# Nanobody substitutions against dethiobiotin synthetase BioD

The target was ATP-dependent dethiobiotin synthetase BioD from Enterobacterales: MFKRFFITGTDTAVGKTVVSRALLQALAAEGKSVAGYKPVAKGSKETPDGLRNKDALILQSVSTLALPYDAVNPIALSEDESSVAHSSPINYGLLTDGLQRLSGQVDHVVVEGTGGWRSLMNDLRPLSEWVVQEQLPVLMVVGIQEGCINHALLTAQAIANDGLPLIGWVAKPH

The starting nanobody, numbered sequentially rather than by an antibody scheme, was: QVQLQESGGGLVQAGGSLRLSCAASGSIEDYDGVGWYRQAPGKQREFVAISLFNLVLYAGSVKGRFTISRDNAKNTVYLQMNSLEPEDTAVYYCNVETDDDEYWGQGTQVTVSA

Modelled complex:
């Protein structure tokens, strides 16, 4: 099993968090230490403790050590920030530092993407650029919808063209 | 909102088998994952098995003994439990989930006597 790998999807809301949660739980049930990492989260909601993302909270809850929220999700974007261009680029150094800290503490880190492989963040850059910088192996979650084979082939081609290993894919069986 | 009802629990001797059923009030095909968890007295609820997309995953303690399956036409999830051990004694819960939602059954007691 890879020490660190990235979960992407063919689109938003295709089951990435269900897959990430299940992998973390299964690895933990094998006796491994694990952490989930959501470097950038969209659609985060205000809480008394600050902005929180539902997916990141799930990843936090199934990590095998008590992590502060910002260790799991360093960049939480509100719905307003998610829907408009931001004047400042996302600080990739912050994302890398967070991943390195988790990697030093657990056997495996499951890194969960936001949207699909080329979904733009609020700085109009796809998060895949950071994934390439970090050279993460990629697992692709395929949403079941009309055209999903085409979406999966295009996503897989994009990952390969970016020079990253596609270590597998998951989809509902036919 | 789907409702889930487990059945098939009971008392069994070590080495025996049980098959748990989880009947859903609606389509389980609407969910990305269908799974089983368990909670022994005084312990946290723990993962047992999940069927999601083309993946089936098991906790290490039940691998090779338990099998999750489903019948989508009957909206039912099963857990076949073989070679039961006293350490398998727990309340077993089924669940279904998507990225946004999860629903749980009420649980069924499994007791494995030495």
């Amino acid at each position: 099993m890879f020490k660190r790998f990235f979960i992407t999807g063919t689109d938003t809301a295709v089951g990435k968090t269900v897959v990430s949660r299940a992998l973390l739980q299964a690895l933990a049930a094998e006796g491994k230490s694990v952490a989930g990492y959501k470097p950038v989260a969209k659609g985060s909601k205000e809480t008394p403790d600050g902005l929180r993302n539902k997916d990141a909270l799930i990843l936090q809850s199934v990590s095998t050590l008590a992590l502060p929220y910002d260790a799991v999700n360093p960049i939480a974007l509100s719905e307003d920030e998610s829907s408009v261009a931001h004047s400042s680029p996302i600080n990739y150094g912050l994302l890398t530092d967070g991943l390195q800290r988790l990697s030093g503490q657990v056997d495996h880190v499951v890194v969960e993407g936001t949207g699909g492989w080329r979904s733009l963040m609020n700085d109009l850059r796809p998060l895949s650029e950071w994934v390439v910088q970090e050279q993460l192996p990629v697992l692709m979650v395929v949403g079941i919808q009309e055209g999903c084979i085409n979406h999966a082939l295009l996503t897989a081609q994009a990952i390969a063209n970016d020079g990253l290993p596609l270590i597998g894919w998951v989809a509902k069986p036919h | 909102q789907v409702q889930l009802q487990e059945s098939g629990g009971g008392l069994v001797q070590a080495g025996g088998s049980l098959r748990l059923s989880c009947a859903a009030s609606g389509s389980i095909e609407d969910y990305d994952g269908v799974g089983w968890y368990r909670q022994a007295p005084g312990k946290q609820r723990e993962f047992v098995a999940i069927s999601l997309f083309n993946l089936v995953l098991y906790a290490g303690s039940v691998k090779g003994r338990f099998t999750i399956s489903r019948d989508n036409a009957k909206n039912t999830v099963y857990l076949q439990m073989n070679s039961l051990e006293p350490e398998d004694t727990a309340v077993y819960y089924c669940n279904v989930e998507t990225d946004d939602d999860e629903y749980w059954g009420q649980g069924t007691q499994v007791t494995v006597s030495a």

All structures and binding outcomes here were computed, and none was measured.

## p.Leu52Ile

Binder Leu52, in CDR2, lay against the target's helical Val18 and Val19. With isoleucine in its place, predicted binding went down. Ile52 also reached target Ala22, but binder Phe53 lost contact with target Val19, so the new shape may have disturbed neighbouring packing. The starting design remained the incumbent.

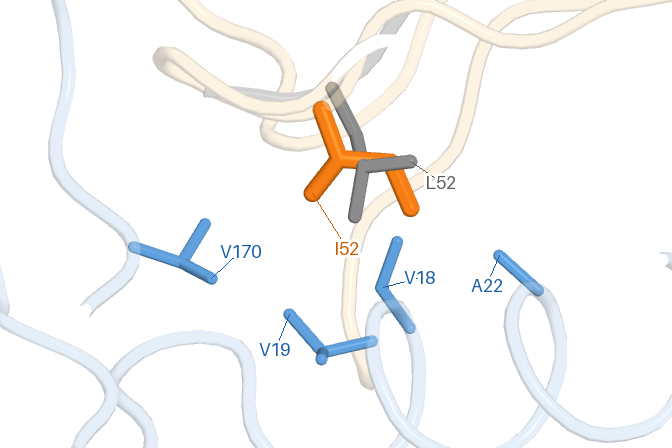
Close-up of p.Leu52Ile, with the old side chain gray, the new one orange, and target Val18, Val19, Ala22 and Val170 blue. Only one of the repeated predictions is pictured each time, with dashes for its possible hydrogen bonds; the description keeps to bonds found in a majority of the models.

## p.Leu52Val

The same leucine, touching target Val18 and Val19, was shortened to valine. In the computational screen, this substitution was predicted to strengthen binding, and the variant became the incumbent. Val52 kept both partners, suggesting that a smaller hydrophobic group fitted this helix more comfortably.

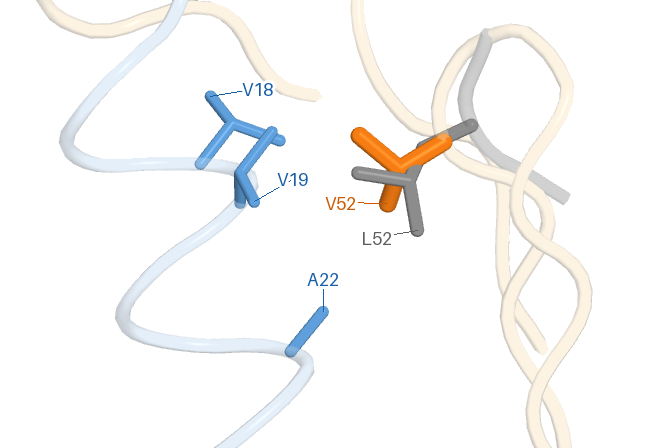
Close-up of p.Leu52Val with target Val18, Val19 and Ala22.

## p.Asp30Leu

Binder Asp30, in CDR1, only grazed target Lys172. When p.Asp30Leu was applied, modelled binding fell, so aspartate stayed. Leucine made no closer contact, and the salt bridge from binder Lys63 to target Glu30 disappeared. The variant may have given up an attraction to Lys172 without gaining any packing.

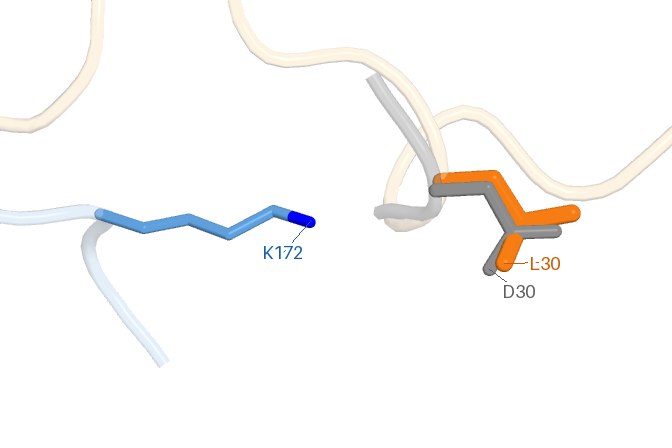
Close-up of p.Asp30Leu with target Lys172.

## p.Asp32Met

Binder Asp32, also in CDR1, rested against target Val18. With methionine here, predicted binding went up, and the substitution was carried forward. Met32 kept that contact and reached target loop residues Val14 and Gly15, although binder Asp99 lost its hydrogen bond to the Val18 backbone. A flexible, nonpolar chain probably suited this patch better than a carboxylate.

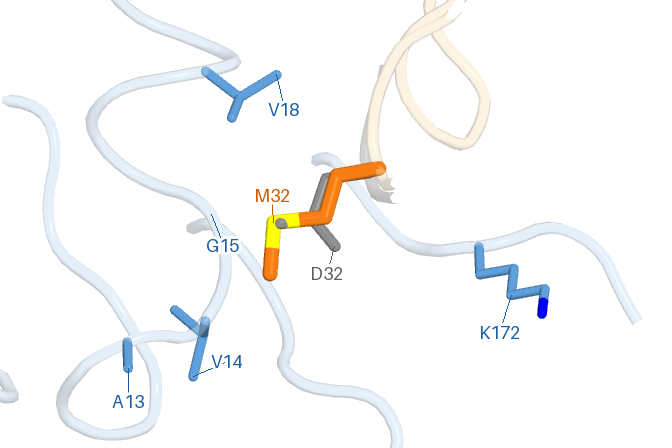
Close-up of p.Asp32Met with target Val14, Gly15 and Val18.

## p.Glu29Asp

In the incumbent, CDR1 residue Glu29 made only marginal contact with target Lys172. Shortening it to aspartate was predicted to weaken binding greatly, and the variant was dropped. The complex could not be modelled reliably. The charge was unchanged, and the faint original contact did not explain so large a loss.

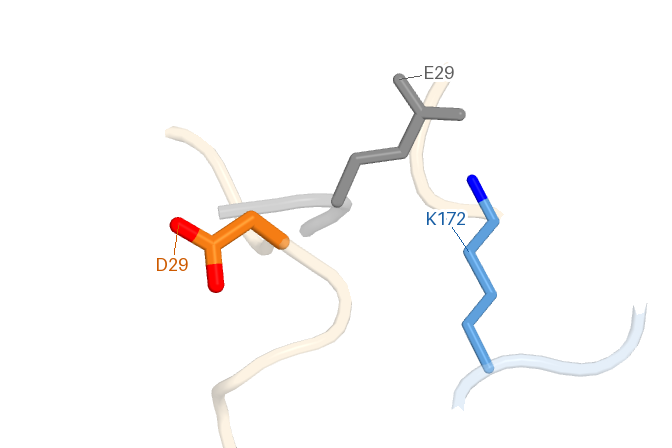
Close-up of p.Glu29Asp with target Lys172.

## p.Phe53Gly

Binder Phe53, in CDR2, nestled against target strand residues Val141, Val170 and Ala171 and the adjoining Lys172. When glycine replaced it, computed binding dropped sharply, so phenylalanine stayed. No dependable binding arrangement emerged. Removing the ring probably emptied a hydrophobic site, and glycine may also have loosened the loop.

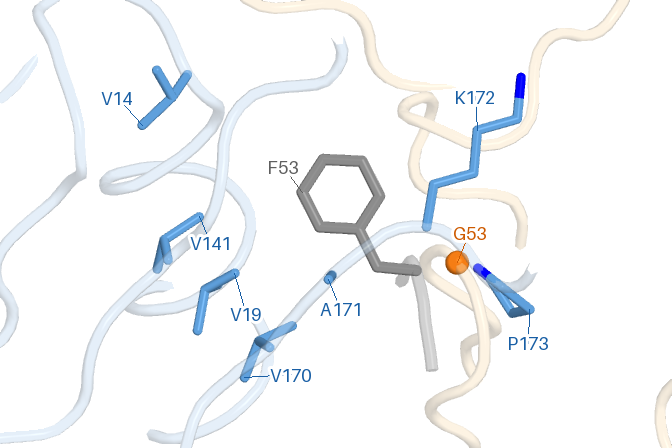
The p.Phe53Gly variant laid onto the incumbent's pose, with target Val141, Val170, Ala171 and Lys172.

## p.Phe53Asp

Aspartate next replaced the ring that covered target Val141, Val170, Ala171 and Lys172. With this substitution, predicted binding went far down, and the incumbent stood. The binder's placement became uncertain. Burying a short, charged group among nonpolar side chains is costly, which may have compounded the loss of the ring.

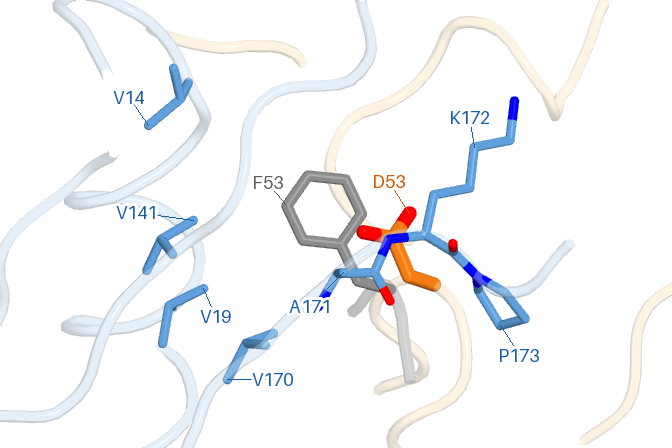
The p.Phe53Asp variant laid onto the incumbent's pose, with target Val141, Val170, Ala171 and Lys172.

## p.Phe53Ser

Binder Phe53, on the same patch around target Val141 and Val170, was exchanged for serine. The screen predicted much weaker binding, and the variant was discarded. Again, no trustworthy complex was obtained. Since serine is neutral, lost hydrophobic bulk seemed a likelier common cause than charge.

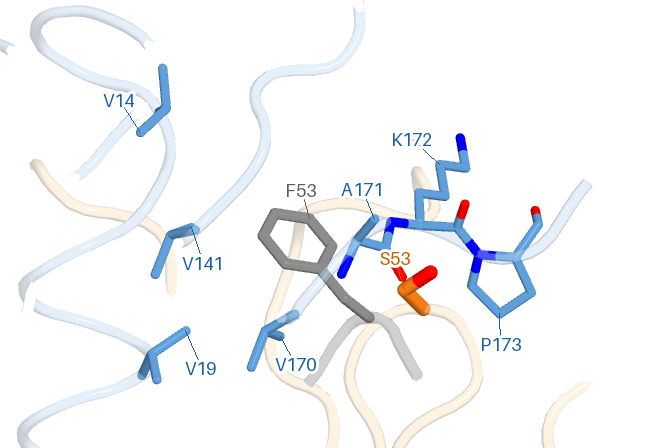
The p.Phe53Ser variant laid onto the incumbent's pose, with target Val141, Val170, Ala171 and Lys172.

## p.Phe53Leu

Leucine offered an aliphatic alternative to the binder ring that touched target Val141, Val170, Ala171 and Lys172. When it was introduced, expected binding fell steeply, and Phe53 was retained. Leu53 still met the last three residues but exchanged Val141 for target Ile144. Hydrophobicity apparently sufficed to position the binder, while a good fit depended on the ring's size or flat shape.

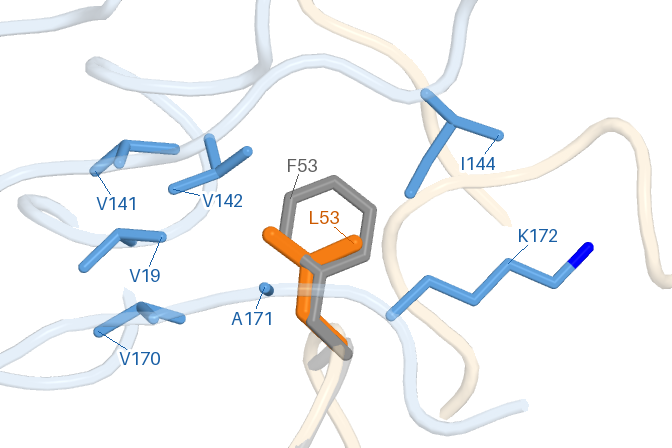
Close-up of p.Phe53Leu with target Val141, Ile144, Val170, Ala171 and Lys172.

## p.Asn54Met

Binder Asn54, in CDR2, hydrogen-bonded to the backbone of target Ala171 through both its side chain and its main chain. With methionine there, predicted binding went down markedly, so asparagine stayed. Met54 kept the main-chain bond and lay against target Trp169 and Val170, while binder Val52 gained contact with target Ala22. The added packing apparently could not replace the side-chain hydrogen bond.

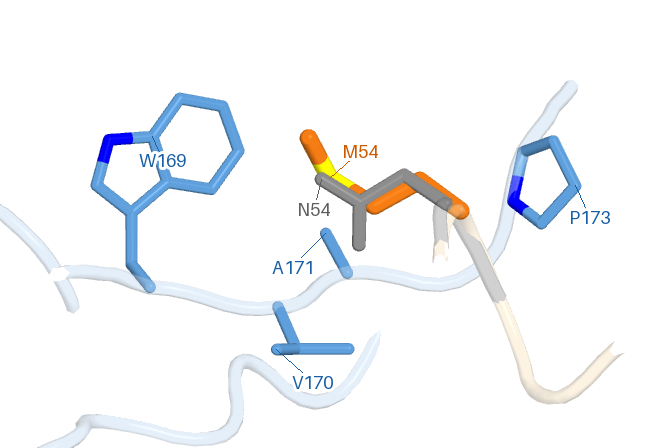
Close-up of p.Asn54Met with target Trp169, Val170, Ala171 and Pro173.

## p.Thr98Asn

Binder Thr98, in CDR3, just brushed target Val18. In the screen, p.Thr98Asn was predicted to strengthen binding, and it joined p.Asp32Met + p.Leu52Val in the incumbent. Asn98 remained just as peripheral, and binder Asp99 stopped packing against target Gly15. These contacts did not account for the gain, though a shift in the loop's preferred shape was possible.

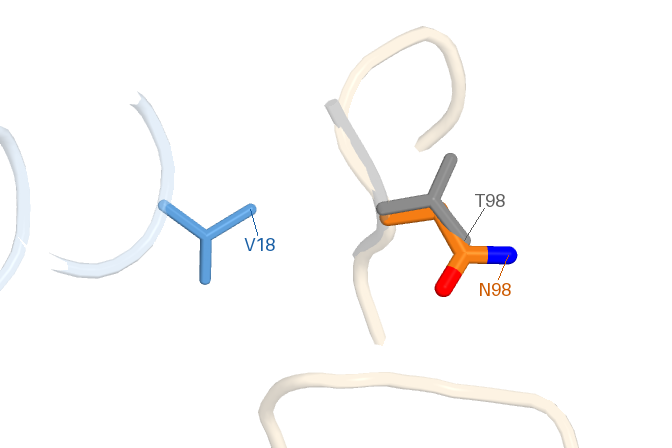
Close-up of p.Thr98Asn with target Val18.

## p.Asn54Arg

Binder Asn54, still hydrogen-bonded to target Ala171, was replaced by the long, positively charged arginine. Once this was applied, modelled binding fell far below that of the incumbent, which was kept. Arg54 touched target Pro173 but lost the bonds to Ala171. Binder Phe53 also lost contact with target Val141, although binder Asp99 gained a hydrogen bond to the target's Val14 backbone. Arginine probably unseated CDR2 from the strand.

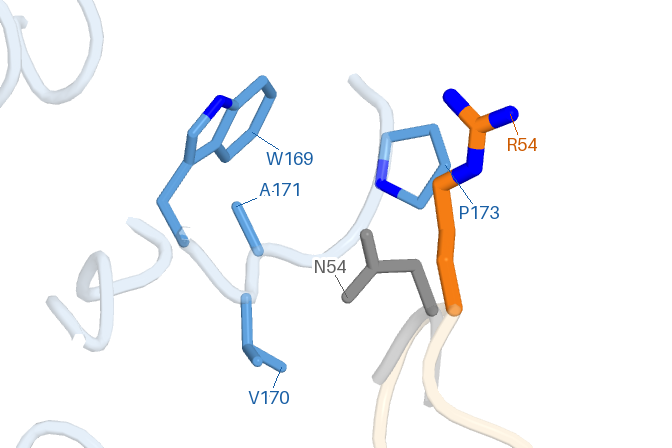
Close-up of p.Asn54Arg with target Trp169, Val170, Ala171 and Pro173.

## p.Met32Phe

Binder Met32 lay across target Val14, Gly15 and Val18. With phenylalanine substituted, predicted binding went down sharply, and methionine was kept. Phe32 touched the same residues, so the contacts alone gave no explanation. A rigid ring may have been less able than methionine to follow this surface.

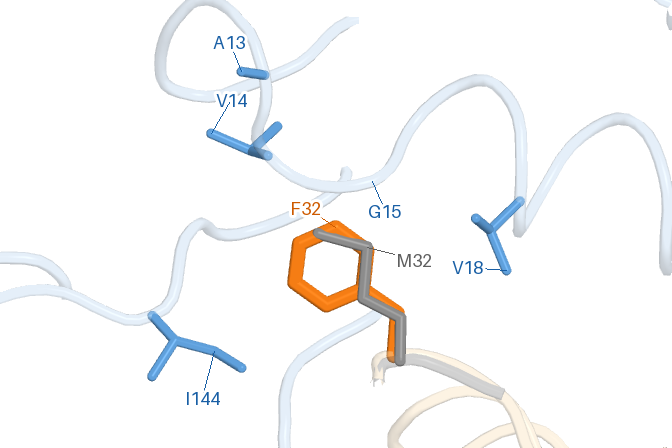
Close-up of p.Met32Phe with target Val14, Gly15, Val18 and Ile144.

## p.Leu55Phe

Binder Leu55, in CDR2, leaned on target Val170. Enlarging it to phenylalanine was predicted to weaken binding substantially, and the incumbent stood. Phe55 kept that contact and also reached target Val19. The ring may have crowded the space between the target's helix and strand, despite touching more of it.

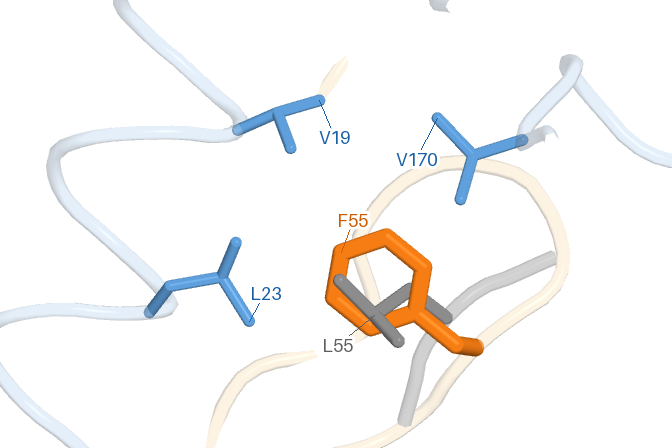
Close-up of p.Leu55Phe with target Val19, Leu23 and Val170.

## p.Gly33Tyr

Binder Gly33, in CDR1, was scarcely in contact with target Val18. When tyrosine was introduced, computed binding dropped heavily, so glycine stayed. The variant could not be placed on the target with confidence. There may have been no room for a large side chain, or the loop may have needed glycine's backbone freedom.

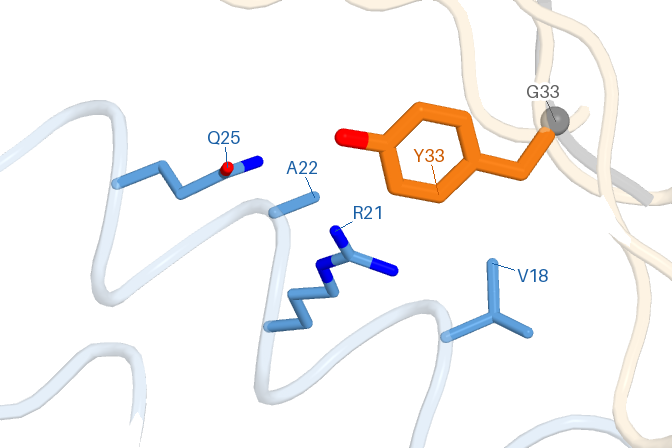
The p.Gly33Tyr variant laid onto the incumbent's pose, with target Val18, Arg21, Ala22 and Gln25.

## p.Asn54His

Histidine replaced binder Asn54, the hydrogen-bonding partner of target Ala171. With this substitution, predicted binding went down, and the variant was not adopted. His54 preserved both kinds of bond to Ala171, added one to the backbone of target Trp169, and contacted target Trp169, Val170 and Pro173. However, binder Glu29 lost its backbone hydrogen bond to target Lys172. Keeping the Ala171 bonds may explain why histidine cost less than methionine or arginine, while its bulk may have shifted nearby contacts.

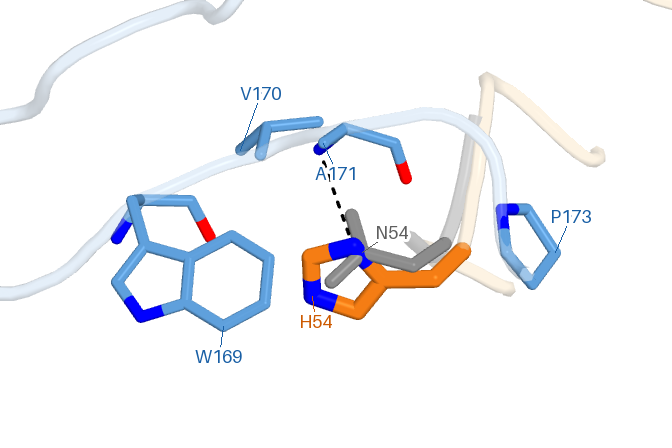
Close-up of p.Asn54His with target Trp169, Val170, Ala171 and Pro173.

## p.Asp32Met + p.Leu52Val + p.Thr98Asn

The best design combined these three substitutions and was predicted to bind far better than the starting nanobody, with a confidently modelled interface.

Its sequence was: QVQLQESGGGLVQAGGSLRLSCAASGSIEDYMGVGWYRQAPGKQREFVAISVFNLVLYAGSVKGRFTISRDNAKNTVYLQMNSLEPEDTAVYYCNVENDDDEYWGQGTQVTVSA

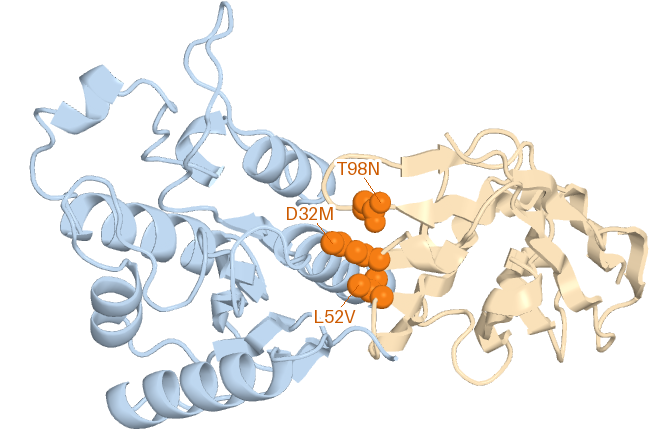
The whole final complex, with the target pale blue, the binder pale orange and the side chains of p.Asp32Met + p.Leu52Val + p.Thr98Asn as orange spheres.

## What the predictions favored

At the target's strands, the predictions favored an aromatic ring at binder position 53, against target Val141 and Val170. Beside it, they favored a compact hydrogen-bonding side chain at position 54, where asparagine engaged the backbone of target Ala171.

Around target Val18, Val19 and the preceding loop, they favored nonpolar side chains of modest bulk: flexible methionine at binder position 32 and small valine at 52, with leucine at 55 against target Val170. Binder Glu29, Asp30, Gly33 and Asn98 were each preferred to the one alternative compared, despite little side-chain contact.

Other contacts in the final model were never tested by substitution. Binder Tyr37, Phe47, Ile50 and Leu57 covered the target helix from Ala22 to Ala29. Salt bridges joined binder Glu97 and Glu102 to target Arg21, binder Lys63 to target Glu30, and binder Asp100 to target Lys54.

The predictions argued against removing the binder's ring at position 53, trading the hydrogen bonds at 54 for packing, or placing bulky aromatics at 32, 33 or 55. Several variants touched more of the target yet were predicted to bind worse, so side-chain fit appeared to matter more than added contact.